Student: The target is the actinorhodin polyketide synthase acyl carrier protein from an unclassified Amycolatopsis: MSHFGPVELQKIIDSCVGTDDNIRITEGNVDDKFADLGYDSLAVYEIATRVQDDLGIPVSDEQIDAMKTPRQLIEFVGESLAPAR

The starting design is a 93-residue minibinder: SERQREAFDELEKAALGIYRRAKQILKAKVKDEGEAEEAISNIRDALQALINDPSLAELFINALGVAGEKYSDEILELANKAKEKVEEYKAAN

Backbone model:
């Protein structure tokens, strides 16, 4: 049902992080570290908190600290939205 | 030094977590979304200042205190926790 990929992640980023020099998330860079794409720890915490608030997916501080790349966040969200199996 | 870097990392991690919790409380307790966003923005700006320069940590503590006095004793407790973490940082440096 729900699809969560780079486009959906970028929409969240746009809603809570400025459009400064940050590199936009694409299929080509989802495995790069957030830090290498210009997102500092505060930005990642903001993004994860927006995911939690908008999608109703609990995201702990420990989980945020463990997710270093956009792919890891995308997969986390996808797993959280999937029916229990 | 390695000790100073580790102490800063611990302060930053604690402050980020405190900010997330304060934001959650403000969104839950402050009915006017514009008022909530202003309080959140003040805390976020102070957090950014702390991350850029730990000697400015009192700005973060103060922003939490102001929001706590206005809206929630729970945020006042977060201000106290932030103060404790800042003191731990200073003791390590």
């Amino acid at each position: 049902m729900s699809h969560f990929g780079p486009v959906e992640l970028q929409k969240i980023i746009d809603s809570c992080v400025g459009t400064d020099d940050n590199i936009r998330i694409t299929e080509g860079n989802v495995d790069d570290k957030f830090a290498d794409l210009g997102y500092d720890s505060l930005a990642v915490y903001e993004i994860a908190t927006r995911v939690q608030d908008d999608l109703g997916i609990p995201v702990s501080d420990e989980q945020i600290d463990a997710m270093k790349t956009p792919r890891q966040l995308i997969e986390f969200v996808g797993e959280s939205l999937a029916p229990a199996r | 030094s390695e000790r100073q870097r580790e102490a800063f990392d611990e302060l930053e991690k604690a402050a980020l977590g405190i900010y997330r919790r304060a934001k959650q409380i403000l969104k839950a307790k402050v009915k006017d979304e514009g008022e909530a966003e202003e309080a959140i923005s003040n805390i976020r700006d102070a957090l950014q200042a702390l991350i850029n320069d730990p000697s400015l940590a009192e700005l973060f503590i103060n922003a939490l205190g102001v929001a706590g006095e206005k809206y929630s004793d729970e945020i006042l407790e977060l201000a106290n926790k932030a103060k404790e973490k800042v003191e731990e940082y200073k003791a390590a440096n």

How does it sit?

Tutor: All structures and binding outcomes here are computed, not measured. On binder helix 1, L16 rests against target S41, L42 and Y45, with Y19 beside it. Binder R20 lies along target Y45 and I64 amid several polar contacts, while binder K23 and K27 form salt bridges to target E46 and D53, respectively. From binder helix 2, R44 reaches target E46 and Q48 meets target L42.

Student: The first trial is L50F/P54A, at binder helix 2 and loop positions that make no lasting target contact. Does it reduce predicted affinity?

Tutor: No, it raises it, and both swaps carry forward. Neither new residue engages the target, so any effect is presumably indirect. Binder E12, K13 and Q48 gain contacts with target S41, D65 and D40, respectively, while binder K27 loses its salt bridge.

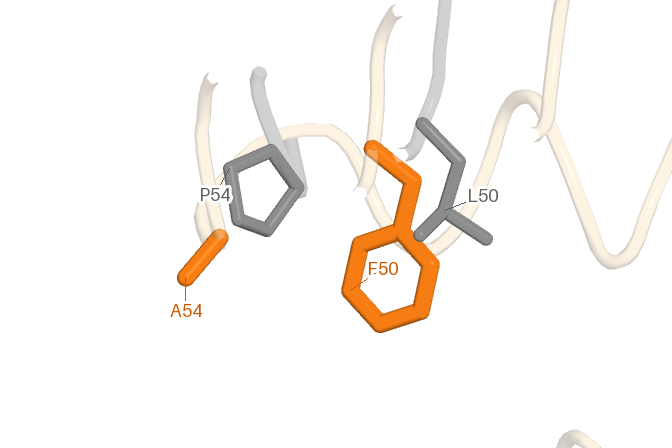
L50F/P54A, with old side chains gray and new ones orange; target residues, blue in close-ups, are too distant to appear. Dashes in these pictures mark polar contacts in a single prediction; a bond that most other predictions lack is treated as absent in the text.

Student: Binder E12 hydrogen-bonds to target S41, and binder Y19 lies against target L42 and E46, hydrogen-bonding to the latter. How should E12M/Y19L rank against the running best?

Tutor: Far below it in predicted binding. Binder M12 disengages, L19 only grazes target L42, and binder R44 replaces K23 as the salt-bridge partner of target E46. Losing the polar tips and the broad ring probably hurts, though the swaps aren't separated.

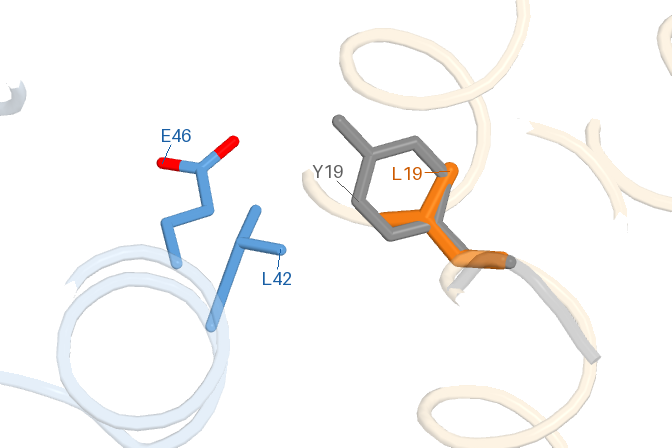
Y19L beside target L42 and E46.

Student: Binder L16 covers target S41, L42 and Y45, and binder K23 pairs with target E46. Would I regret ordering L16Q/K23L?

Tutor: Probably; predicted binding gets far worse, and the binder cannot be placed reliably. Glutamine may be too polar for that greasy patch, and leucine cannot form a salt bridge.

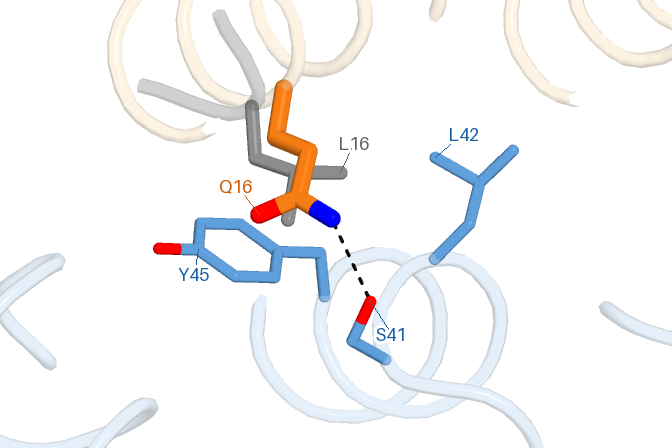
L16Q with target S41, L42 and Y45.

Student: L16Y/R20E changes that leucine and binder R20, which touches target Y45 and I64, hydrogen-bonds to T49 and the V59 backbone, and pairs with D61. What does it do to affinity?

Tutor: It is predicted to reduce it sharply, leaving no dependable binding mode. Glutamate would likely repel target D61, and tyrosine may crowd the leucine's site.

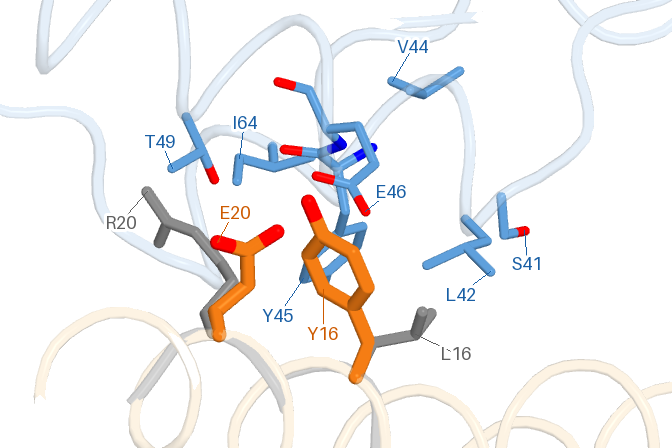
L16Y/R20E laid onto the earlier pose, with target residues including L42, Y45, T49 and I64.

Student: How does L16M/K23R stack up, replacing the binder's leucine on target L42 and Y45 and its lysine on target E46?

Tutor: Behind the running best in modelled binding. Binder M16 keeps the leucine's partners, but R23 turns toward target T49 and D53, pairing with the latter while nearing positive target R50. Binder E12 also loses its hydrogen bond. Repulsion could contribute, as could methionine's greater flexibility.

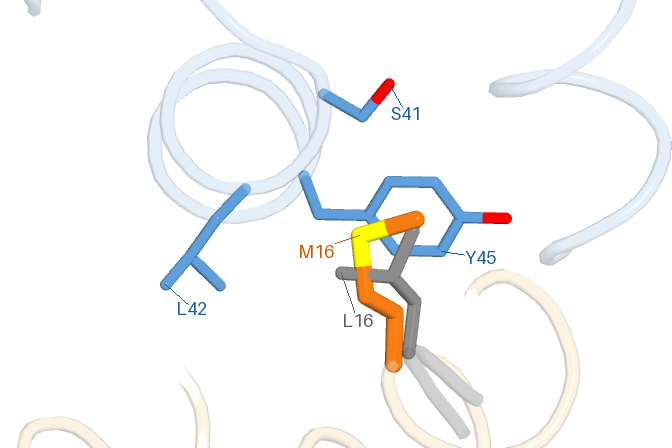
L16M against target S41, L42 and Y45.

Student: Binder R20 has its network around target Y45 and D61, and binder R44 now leans on target L42. Is R20N/R44N predicted to be the better binder?

Tutor: No, far worse, with no trustworthy placement. Asparagine is neutral and probably too short to reproduce the contacts of binder R20, though the other swap may matter too.

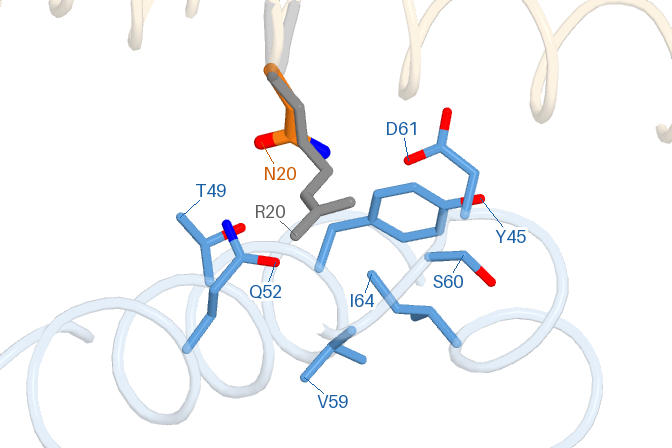
R20N laid onto the earlier pose, with target residues including Y45, T49, V59, D61 and I64.

Student: Binder G17, on helix 1, only brushes target Y45 and D61. Does G17R reduce affinity?

Tutor: No, predicted affinity rises, and G17R joins the running best. The arginine lies against target D61 and forms salt bridges with it and D65. Binder K27 and R44 also regain bridges to target D53 and E46. A long positive side chain apparently exploits an acidic patch that glycine cannot reach.

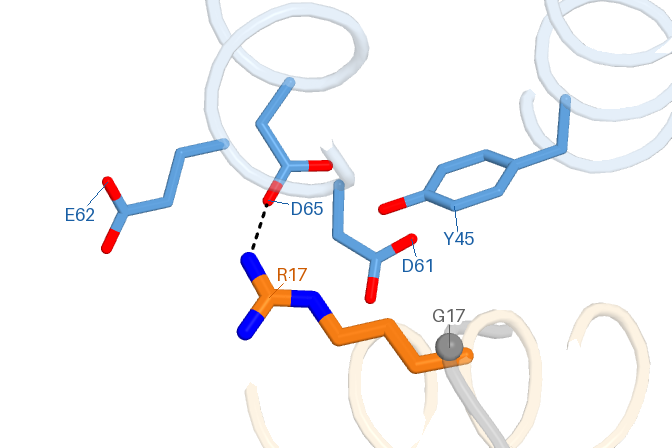
G17R with target Y45, D61, E62 and D65.

Student: R17K/Q48D changes that bridging arginine and binder Q48, which hydrogen-bonds to target D40 and touches L42. Where should it rank?

Tutor: Far below the running best in predicted binding. Binder K17 still touches target D61 but bridges to E62 instead. Binder D48 stays on target L42 while bringing a negative charge near D40, and binder R44 loses its bridge. Both repulsion and the altered charge pairing are plausible causes.

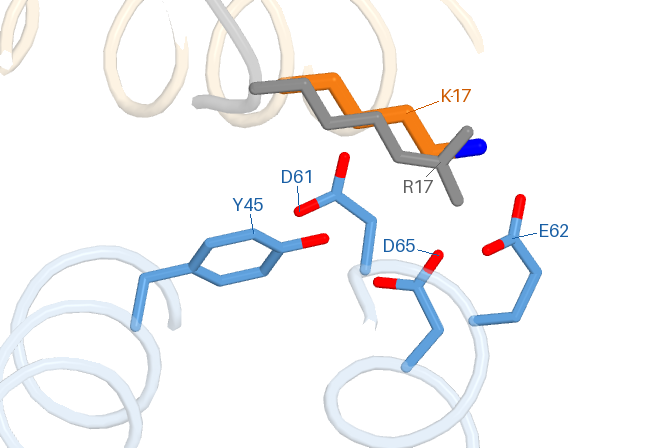
R17K with target Y45, D61, E62 and D65.

Student: Binder Y19 and K23 both hold target E46, and the tyrosine also covers target L42. Is Y19E/K23R an order I'd regret?

Tutor: Probably; modelled binding is much worse. Binder E19 finds no stable partner, and R23 only skims target E46 and T49. Both grips on E46 loosen, and an acid is likely unwelcome beside it.

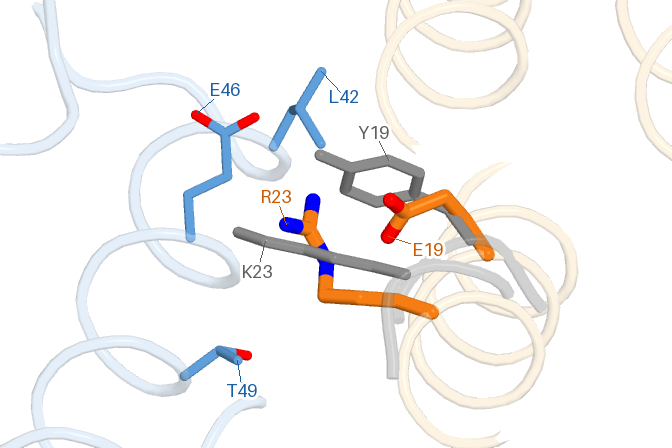
Y19E/K23R near target L42, E46 and T49.

Student: The binder's own D53 and N93 are loop residues without persistent target contacts. What does D53G/N93Q do to affinity?

Tutor: It raises predicted affinity, so both swaps are kept. Neither new residue engages the target, and binder R44 loses its hold on target L42 and E46. The contacts don't explain this gain.

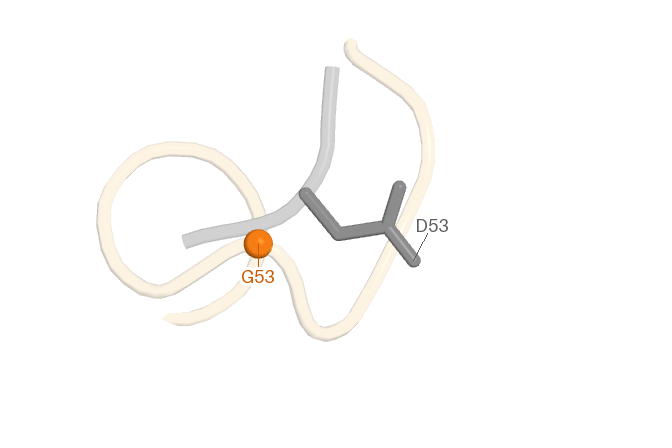
Binder swap D53G, with no target residue near enough to draw.

Student: Binder R17 now rests on target Y45 and D61 and bridges to E62 and D65, while binder R44 hardly reaches target L42 and E46. How does R17K/R44A compare with the running best?

Tutor: Far behind in predicted binding. Binder K17 keeps only target D61, without salt bridges, while binder A44 is as marginal as its predecessor. This suggests that lysine cannot match arginine's broad charged tip at position 17, though neither swap is isolated.

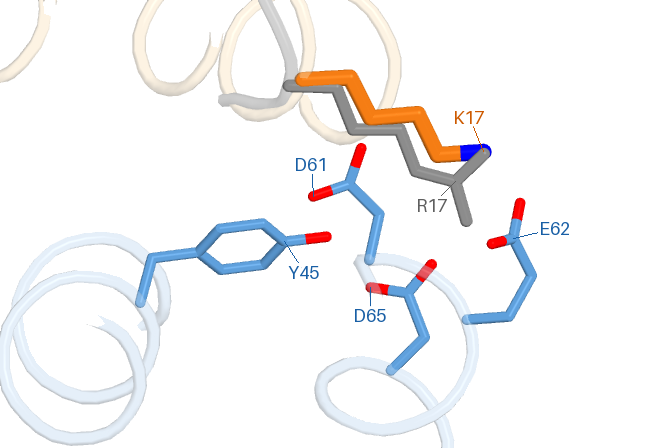
R17K near target Y45, D61, E62 and D65.

Student: Binder K13, on helix 1, sits against target D65. Is K13R predicted to bind better?

Tutor: No, comparably, so the running best keeps lysine. Arginine touches the same residue without adding a salt bridge, which may be why little changes.

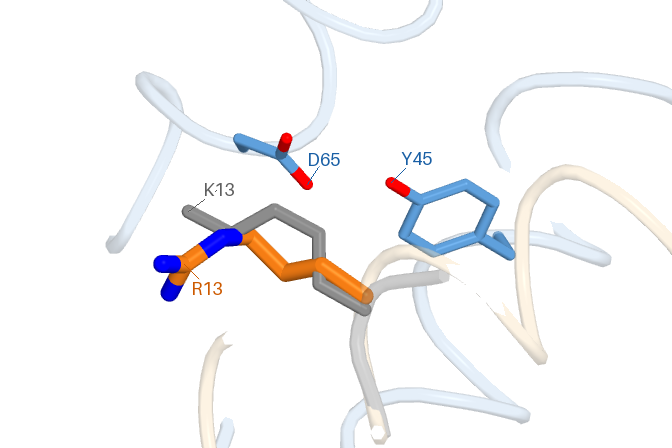
K13R beside target Y45 and D65.

Student: Binder R17 bridges to target E62 and D65, and binder Y19 contacts target L42 and E46. Does R17Q/Y19R reduce affinity?

Tutor: Yes, the predicted drop is large. Binder Q17 still touches target Y45 and D61 but has no charge to pair. Binder R19 bridges to target E46 yet leaves L42, which binder R44 now contacts. The new bridge seemingly cannot repay those losses.

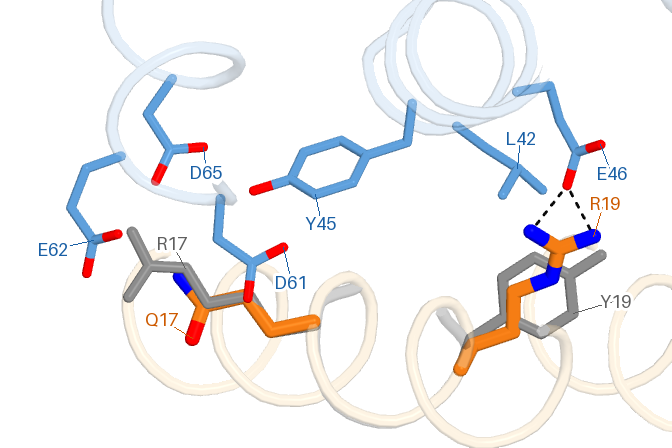
R17Q/Y19R with target L42, Y45, E46, D61, E62 and D65.

Student: Binder E12 hydrogen-bonds to target S41, and binder L16 spans target S41, L42 and Y45. How should E12K/L16A be ranked?

Tutor: Far below the running best for expected binding. Binder K12 just grazes target D40, and binder A16 retains only target Y45. Binder L47 picks up target L42, but binder K13, R17 and Y19 all lose some contact. Alanine probably underfills the site, unsettling its neighbours.

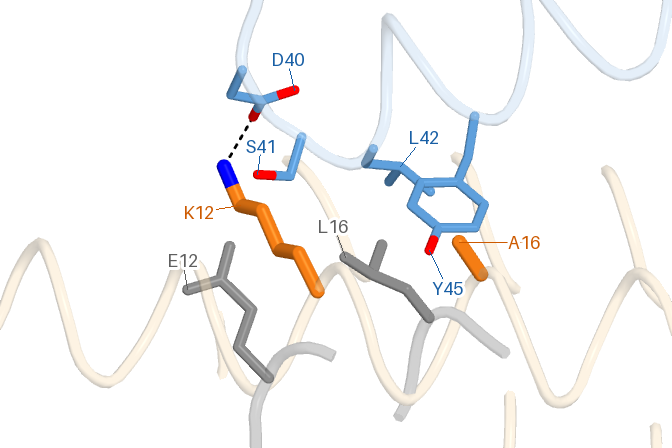
E12K/L16A with target D40, S41, L42 and Y45.

Student: Binder L16 and R20 share target Y45, and the arginine also bonds to target T49, Q52, V59 and D61. Would I regret L16R/R20V?

Tutor: Probably; predicted binding falls steeply, and no convincing arrangement emerges. The likely trouble is a charge on a hydrophobic patch, together with a valine side chain that cannot make polar bonds.

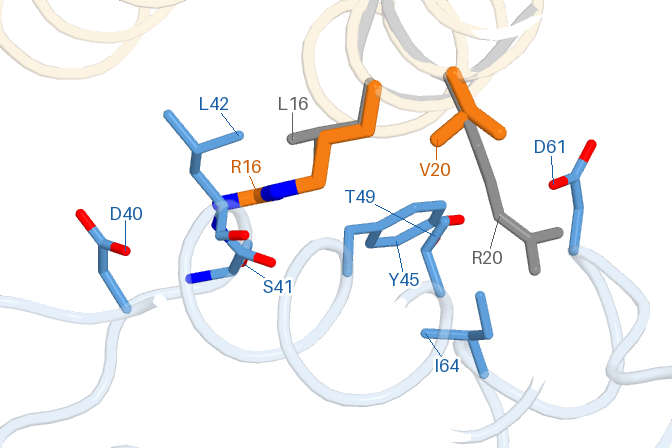
L16R/R20V laid onto the earlier pose, with target residues including L42, Y45, T49 and D61.

Student: Binder K13 touches target D65, while binder I51, on helix 2, scarcely meets target D40 and L42. How does K13Y/I51R stack up?

Tutor: Far behind the running best in modelled binding. Binder R51 gains a bridge to target D40, but binder Y13 only brushes target S41, Y45 and D65. Losing a positive charge near the acidic patch may outweigh the bridge, or the arginine may itself fit poorly.

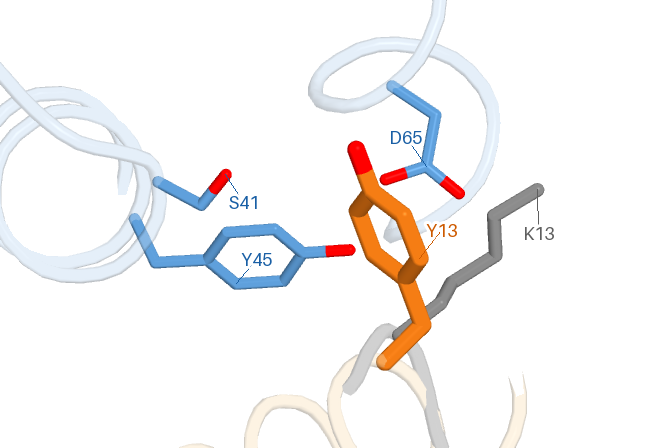
K13Y with target S41, Y45 and D65.

Student: Which design is best overall?

Tutor: The one carrying G17R/L50F/D53G/P54A/N93Q. It is predicted to bind far better than the start, with a confidently modelled interface: SERQREAFDELEKAALRIYRRAKQILKAKVKDEGEAEEAISNIRDALQAFINGASLAELFINALGVAGEKYSDEILELANKAKEKVEEYKAAQ

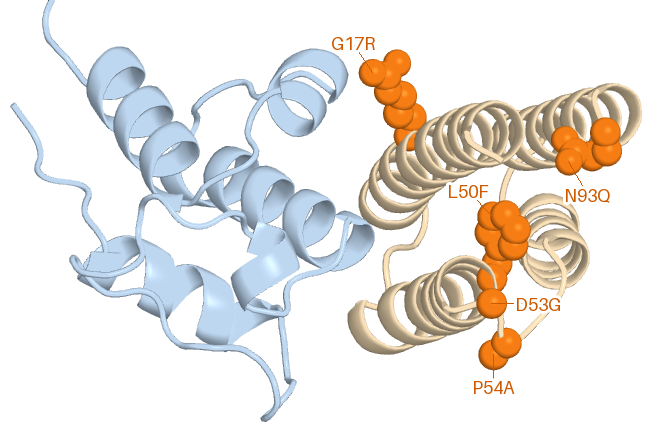
The final complex, with the target pale blue, the binder pale orange and side chains that differ from the start as orange spheres.

Student: So what does this target want from a binder?

Tutor: The predictions favor a helix that covers target L42 and Y45 and offers positive charges to the surrounding acids. On the binder, that means leucine at 16 for the hydrophobic patch, tyrosine at 19 to combine packing with a hydrogen bond, arginine at 20 for its far-reaching polar network, and arginine at 17 for target D61, E62 and D65. Binder E12, K23 and Q48 add polar links to target S41, E46 and D40, and binder position 13 accepts lysine or arginine.

They disfavor polar or tiny residues at binder position 16, shorter ones at 20, acids facing target acids, and treating lysine and arginine as interchangeable at 17 or 23. Most of this rests on paired swaps, so the clearest single preference is arginine over glycine at 17.